Reading a nanobody interface on a putative ERF-like protein

The target is a putative ERF-like protein, or possibly one domain of it. The site lies mainly on its beta strands, with loops and a helix nearby.

Target sequence: MTSVVQLLSEISKEVGAVKKDQKNQAQKFNFRGIDQVVNATHAALTSHGVVATPRVIDKDTREITSGGGKRQAWVLLTVEYTFRGPDGDSVEAVVASEATDFADKATAKAMSVAYRTALLQVLHLPTDDPDPDSEYVERGASPAGELASLIRSKNLDMDAVKAQWAFVGGDGPISQSADEKAVGAMRKWVDQQ

Starting nanobody: QVQLVESGGGLVQPGRSLRLSCAASGYSGSYPLMAWYRQAPGKQRELVASIFLLGNADYADSVKGRFTISRDNGKNTVYLQMNSLKPEDTAVYYCNVDNSDYWGQGTQVTVSS

Co-folded model of the target and the binder:
């Protein structure tokens, strides 16, 4: 008997890493797109007998105006996904999603976003969306400290890390660096590993 | 009636950073869309960055990789972290909610050596 948690871990390994697709130039799969995430995970989920079922537990809808004066729907969903294994055990993920649409497709778009979000988070799929580089967040930890934590979590070869840190002009411990340029350049390299 | 109060502007040297804040008041809920615009002298107001309630953000090409928009939904506050500032970033910066016609006084950012 294999737990659904163990099956999800195996599925995560099979699906692999995600790299950001550059528009109109990439031939690589890009897990940022909803269809690409679903397509990449479908075979692994079905081969392991894992089913994911949604339940919308909250929905908020408002009308907003675009910059061109056209009205559109904005939808915010809270969706619970149950990932159930072939032996009947399950884990749940609750995700939030939002979407807009000029016609009546905002809810359908938000459901698609919710599913992509649940798959990415439950399967721990790496993406090329930079976690510490995408937004500034006041959390009491520095960007250098977050970078050092990411390096440890990826279990990178420290000789390679030291060489790259020197290459981008870094000095001293990464975790205590105040050099925003070196930390930024190092982060881009780390995200690719 | 929505009130928008921008802060955090100033005079800085090229390559330095500033963090802008904007508190939106007069509404008890959260705004689906918050944004930063800027207006340089003699130019039209232009979108710099926007962010939806759950953090999905878009950026003007001229600021990608240098600026980061974020929001605190509990405070109805939007932020703009501006790194690696250039002289062409000089402008009055305004926040906006839901693409409304409401504008605050803005906050001046000047990047000069």
């Amino acid at each position: 008997m294999t737990s659904v948690v163990q099956l999800l871990s195996e599925i995560s390994k099979e699906v692999g890493a995600v790299k950001k697709d550059q528009k109109n130039q990439a031939q690589k799969f890009n897990f940022r797109g909803i269809d690409q995430v679903v397509n990449a995970t479908h075979a692994a989920l079905t081969s392991h007998g894992v089913v994911a079922t949604p339940r919308v537990i909250d929905k908020d809808t408002r009308e907003i105006t675009s910059g061109g004066g056209k009205r559109q729907a904005w939808v915010l969903l809270t969706v619970e996904y149950t990932f159930r294994g072939p032996d009947g055990d399950s884990v749940e993920a609750v995700v939030a999603s939002e979407a807009t649409d000029f016609a009546d497709k905002a809810t359908a778009k938000a459901m698609s976003v919710a599913y992509r979000t649940a798959l990415l988070q439950v399967l721990h799929l790496p993406t090329d969306d930079p976690d510490p580089d995408s937004e500034y967040v006041e959390r009491g930890a520095s960007p250098a400290g977050e970078l050092a934590s990411l390096i440890r979590s990826k279990n990178l070869d420290m000789d390679a890390v030291k060489a790259q840190w020197a290459f981008v002009g870094g000095d001293g411990p990464i975790s205590q660096s105040a050099d925003e340029k070196a930390v930024g350049a190092m982060r881009k390299w780390v995200d690719q590993q | 009636q929505v009130q928008l109060v921008e802060s955090g502007g100033g005079l800085v040297q090229p390559g330095r950073s500033l963090r802008l804040s904007c508190a939106a008041s007069g509404y008890s809920g959260s705004y689906p869309l918050m944004a930063w615009y800027r207006q340089a002298p003699g130019k039209q107001r232009e979108l710099v960055a926007s962010i939806f309630l759950l953090g999905n953000a878009d950026y003007a090409d001229s600021v990608k990789g240098r600026f980061t928009i974020s929001r605190d939904n509990g405070k109805n506050t939007v932020y703009l972290q501006m790194n690696s500032l250039k002289p062409e970033d000089t402008a009055v910066y305004y926040c906006n909610v839901d693409n409304s016609d409401y504008w605050g006084q803005g906050t001046q950012v000047t990047v000069s050596s």

All structures here are models, and every effect on binding is a computed estimate that no experiment has tested. Numbering runs sequentially along each chain and follows no antibody scheme.

At the start, the binder's CDR1 meets target R62, I64 and W74, while CDR2 lies against target W74, L76 and the strand from A96 to T100. Each round changes the parent, meaning the best nanobody so far, and is judged against it.

Round 1 makes P32W in CDR1, where proline rests against target R62, I64 and W74. The calculation strongly favors it, and it becomes the parent. The binder adopts a different pose, yet tryptophan touches the same three residues. Its broad ring probably covers this patch of arginine, aliphatic and aromatic side chains more fully.

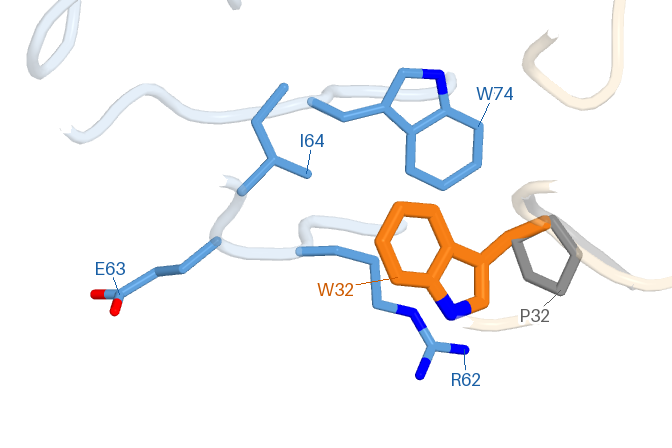
P32W by target R62, I64 and W74, with the old binder laid onto the new pose, the old side chain gray, the new orange and target residues blue. The close-ups each come from a single predicted structure, whose polar contacts are dashed; a bond that most other predictions lack is treated as absent in the text.

Round 2 combines S30P/N56M/Y59F. In this parent, binder S30 in CDR1 and Y59 in CDR2 have no lasting contacts, while N56 hydrogen-bonds to target E98. The set is computed to be favorable and is carried forward. In a shifted pose, methionine keeps a backbone hydrogen bond to target E98 and lies along E98, A99 and T100, though binder L53 leaves target L76. The added packing may help, but no change is isolated.

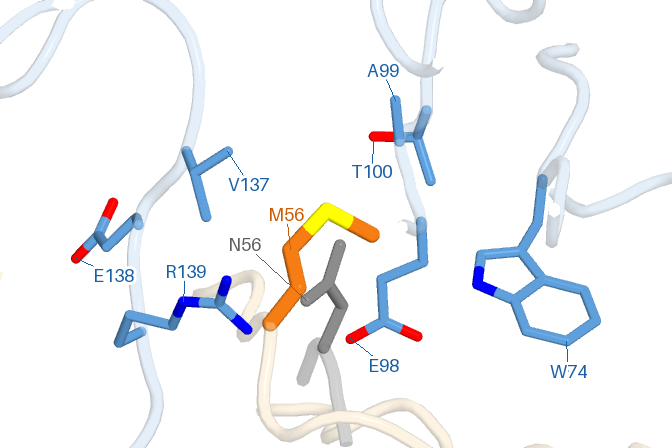
N56M beside target E98, A99 and T100.

Round 3 tries W32P/M56R/A57T. The tryptophan covers the target's R62 patch, the methionine follows its E98 strand, and the alanine grazes its E138. This is strongly disfavored by the calculation. The binder reorients, with proline on the same patch, arginine hydrogen-bonding to target T100 and threonine lacking a steady partner. Reversing round 1 plausibly explains part of the loss.

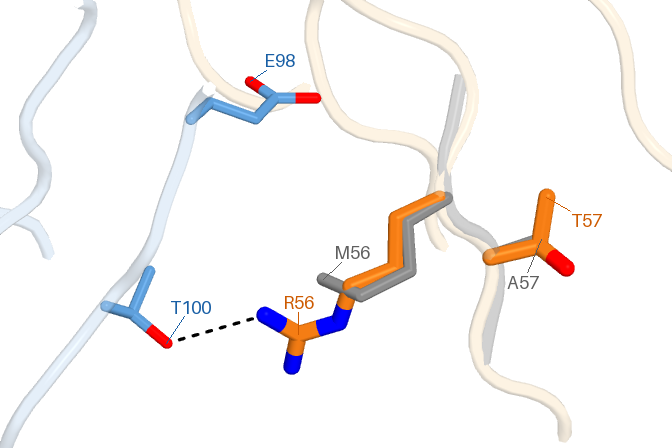
M56R/A57T with target E98 and T100.

Round 4 makes F52I/L53Y/G55A in CDR2. Phenylalanine contacts target I64, W74 and T100, leucine touches W74, and both leucine and glycine make backbone hydrogen bonds to target E98. The result is computed to be highly unfavorable. No reliable pose emerges, so contacts cannot tell us which change is responsible.

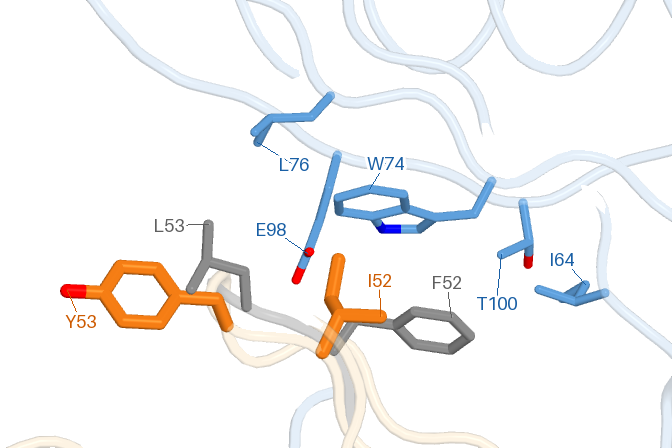
F52I/L53Y laid onto the parent's pose, near target I64, W74 and E98.

Round 5 tests L33Q, at a CDR1 position with no persistent target contact. It is favored by the calculation and joins the parent. Glutamine finds no steady partner either, so direct contacts do not explain the gain.

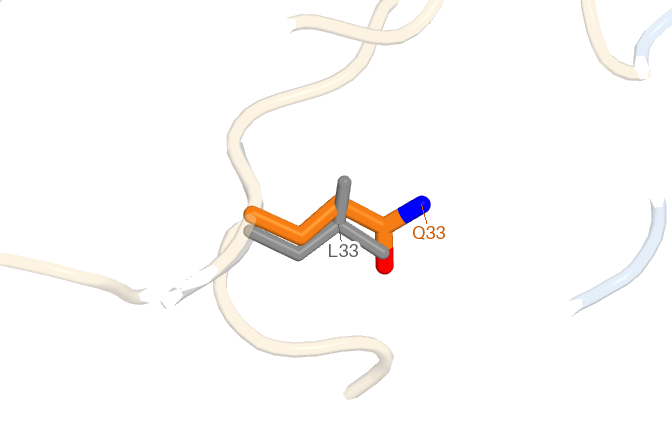
L33Q, with no target residue near enough to draw.

In round 6, L53R replaces the leucine that leans on target W74 and bonds through its backbone to E98. The computed outcome is about level, and the parent stays. Arginine keeps both contacts and reaches target L76, while a pose shift costs hydrogen bonds to target E138 and E146. Its aliphatic stem may stand in for leucine.

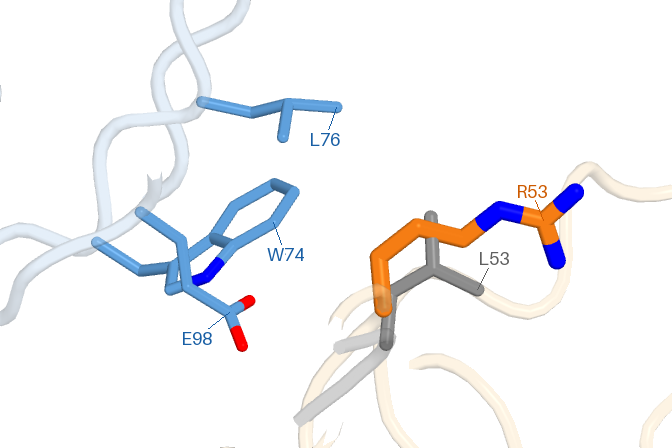
L53R beside target W74, L76 and E98.

Round 7 takes M56R alone, where methionine now lies against target E98, A99, T100 and V137. The calculation disfavors it heavily. Arginine gains a hydrogen bond to T100 but gives up A99 and V137. The pose shifts and three outlying links go: binder R19's salt bridge to target E146, and the backbone pairings of binder G55 and A57 with target G140 and E138. A flexible, nonpolar chain seems to fit here better than a charged one.

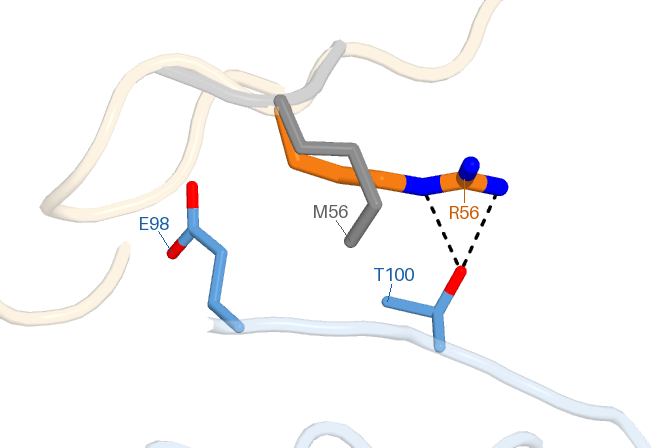
M56R with target E98 and T100.

Round 8 makes F52L, replacing the ring that touches target I64, W74 and T100. This is computed to be very unfavorable. Leucine retains only W74, and the same three outlying links disappear as the binder moves. Hydrophobicity alone appears insufficient without the ring's reach.

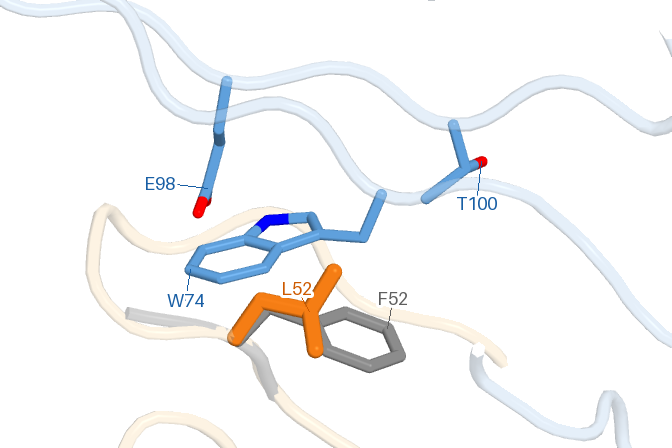
F52L near target W74, E98 and T100.

Round 9 isolates A57T, where the alanine's backbone pairs with that of target E138. The calculation is essentially indifferent, so alanine stays. Threonine holds no steady contact, and the shifted binder also loses contacts from its G55, F59 and T68 to the target loop spanning E138 to A141. These loop contacts seem dispensable here, which cautions against blaming other losses on them alone.

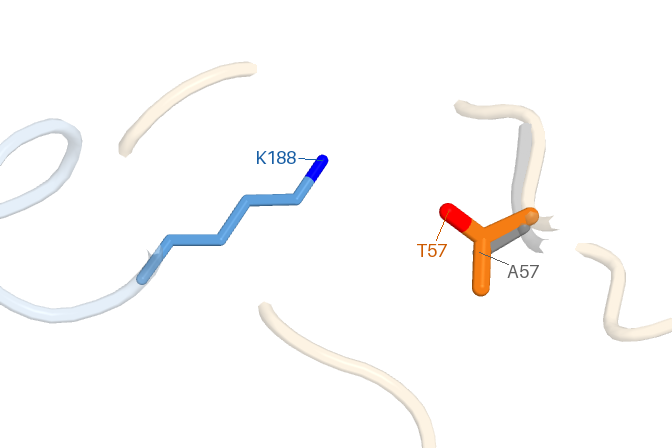
A57T with target K188, the old binder laid onto the new pose.

Round 10 puts W32L at the CDR1 position covering target R62, I64 and W74. It is disfavored in the calculation by a wide margin. The model gives no dependable placement, though the result fits the idea that this patch needs a broad ring.

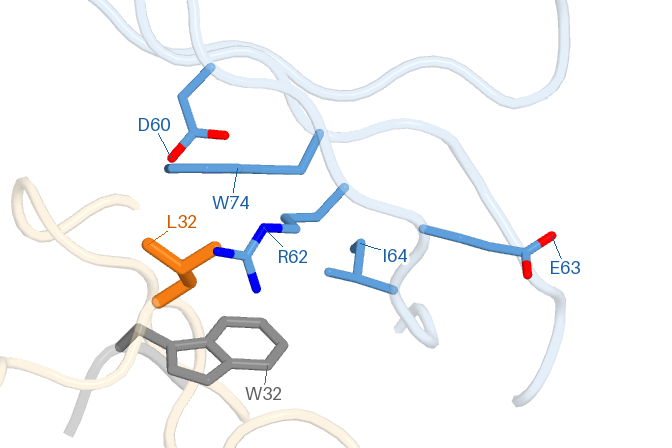
W32L near target R62, I64 and W74.

Round 11 combines G55A/A57L/F59M. Glycine and alanine pair with the target backbone at G140 and E138, glycine also bonds to target E98, and phenylalanine rests on E138. The computed effect is strongly unfavorable, and the pose is uncertain. Added bulk might crowd the CDR2 turn, but the three changes cannot be separated.

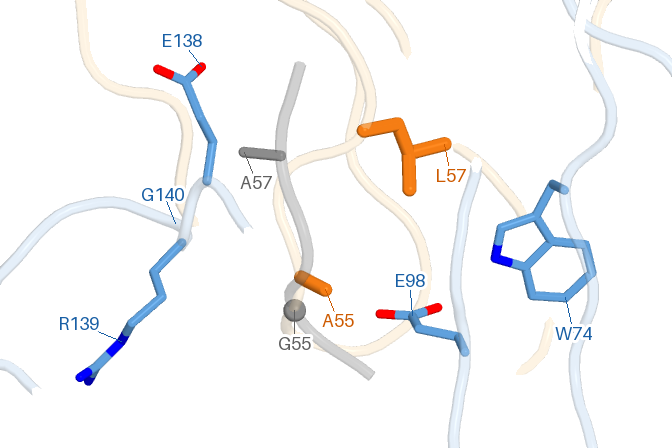
G55A/A57L laid onto the parent's pose, near target E98, E138 and G140.

Round 12 tries W32K, again replacing the ring on target R62, I64 and W74. The calculation disfavors it. Lysine forms a salt bridge with target D60 and keeps W74, but R62, I64 and several target loop contacts are lost as the pose shifts. The charge pair may explain why lysine costs less than leucine, while still falling short of the ring's packing.

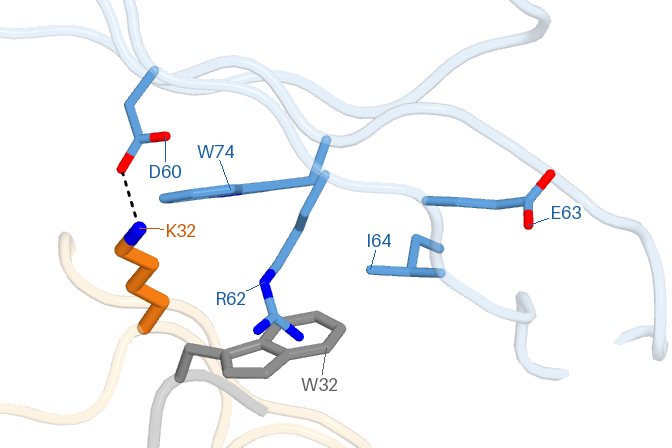
W32K beside target D60, R62, I64 and W74.

Round 13 makes L54I in CDR2. Leucine nestles against target L76, A96, S97 and E98, with a backbone hydrogen bond to E98. The swap is computed to be unfavorable. Isoleucine keeps all these partners, but the binder shifts and loses the three outlying links. Local contacts do not explain the cost; branching next to the backbone may alter how the loop sits.

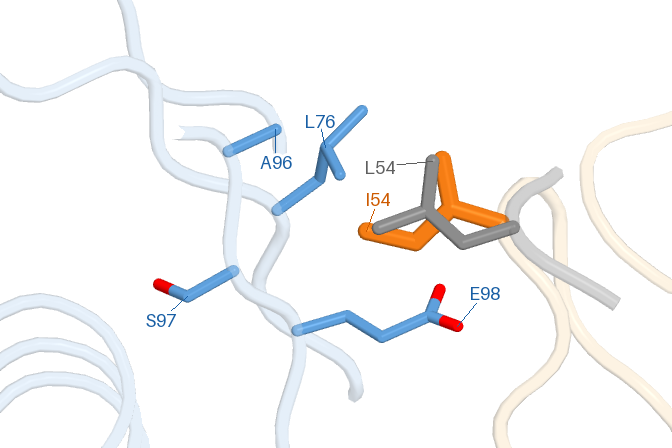
L54I among target L76, A96, S97 and E98.

Round 14 tests L54Q, replacing the same leucine between target L76 and the E98 strand. This too is disfavored by the calculation. Glutamine holds target L76 and E98 but loses A96 and S97, and the outlying links break again. A polar amide probably suits this partly nonpolar surface less well.

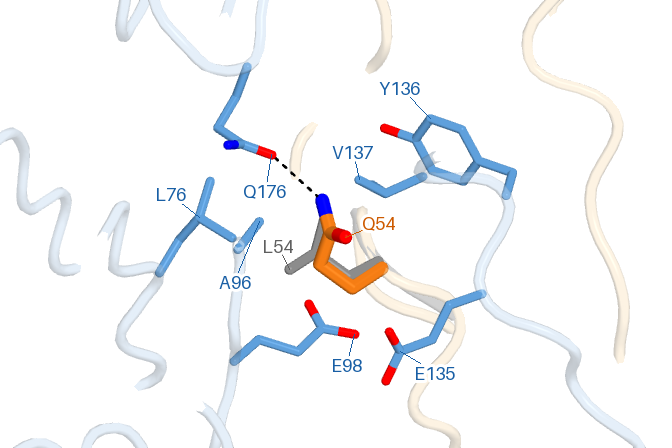
L54Q near target L76, A96 and E98.

Round 15 joins F52L/L54V/A57T, altering the ring on target W74, the leucine by target L76 and the alanine paired with target E138. The combination is computed to be markedly unfavorable, with no trustworthy pose. F52L was costly alone and could account for much of this, while valine's share is unknown.

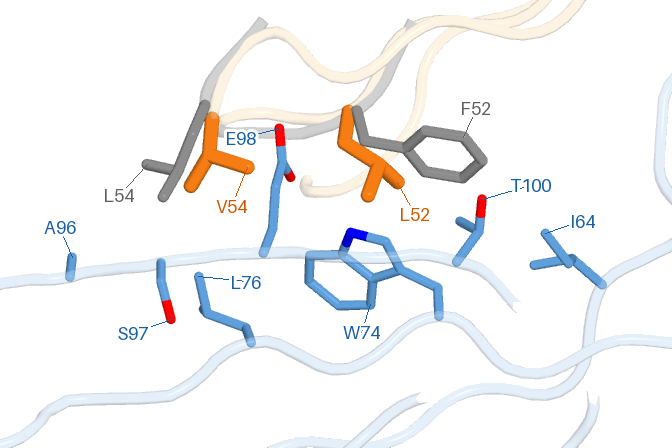
F52L/L54V laid onto the parent's pose, near target I64, W74, L76 and E98.

Round 16 makes L53A/L54W/D58N. The leucines contact target W74 and L76 respectively, and the aspartate hydrogen-bonds to the backbone of target G67. The calculation strongly disfavors the set, and the binder's placement is unresolved. Tryptophan may be too large and alanine too small, but neither is tested alone.

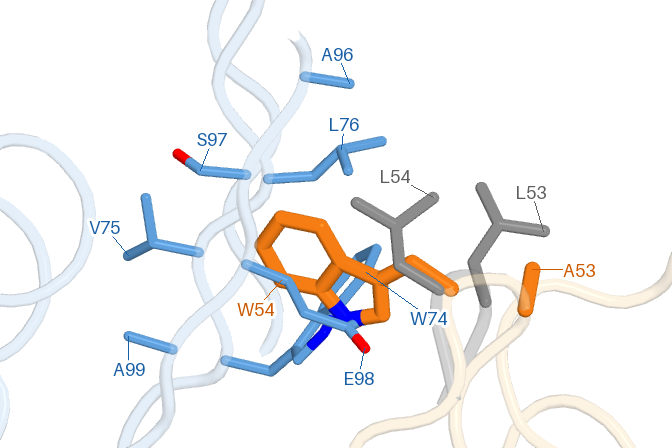
L53A/L54W laid onto the parent's pose, near target W74, L76 and E98.

The best design is therefore the parent from round 5, carrying S30P/P32W/L33Q/N56M/Y59F. It is strongly favored over the start by the calculation, and its interface is predicted with confidence.

Final nanobody: QVQLVESGGGLVQPGRSLRLSCAASGYSGPYWQMAWYRQAPGKQRELVASIFLLGMADFADSVKGRFTISRDNGKNTVYLQMNSLKPEDTAVYYCNVDNSDYWGQGTQVTVSS

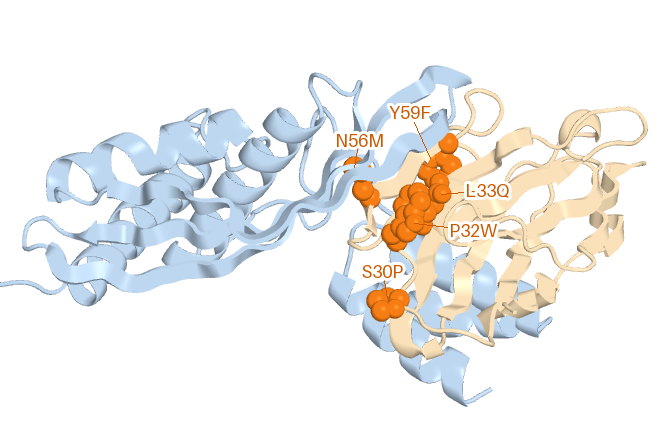
The final complex, with the target pale blue, the binder pale orange and side chains that differ from the start as orange spheres.

For this target, the predictions favor two aromatic residues against its I64 and W74: tryptophan at binder position 32, which also reaches target R62, and phenylalanine at 52. Binder residues 53 to 56 hold target E98 through backbone hydrogen bonds, with leucine preferred at 54 and methionine preferred over arginine at 56. Glutamine is favored at 33 for reasons the contacts leave open, while 53 tolerates arginine and 57 threonine.

The predictions argue against shrinking either aromatic, putting arginine at 56, or making 54 beta-branched or polar. Keeping glycine at 55 is prudent, although it is only ever changed alongside other residues. At both 32 and 56, a new polar bond does not appear to repay the packing it displaces.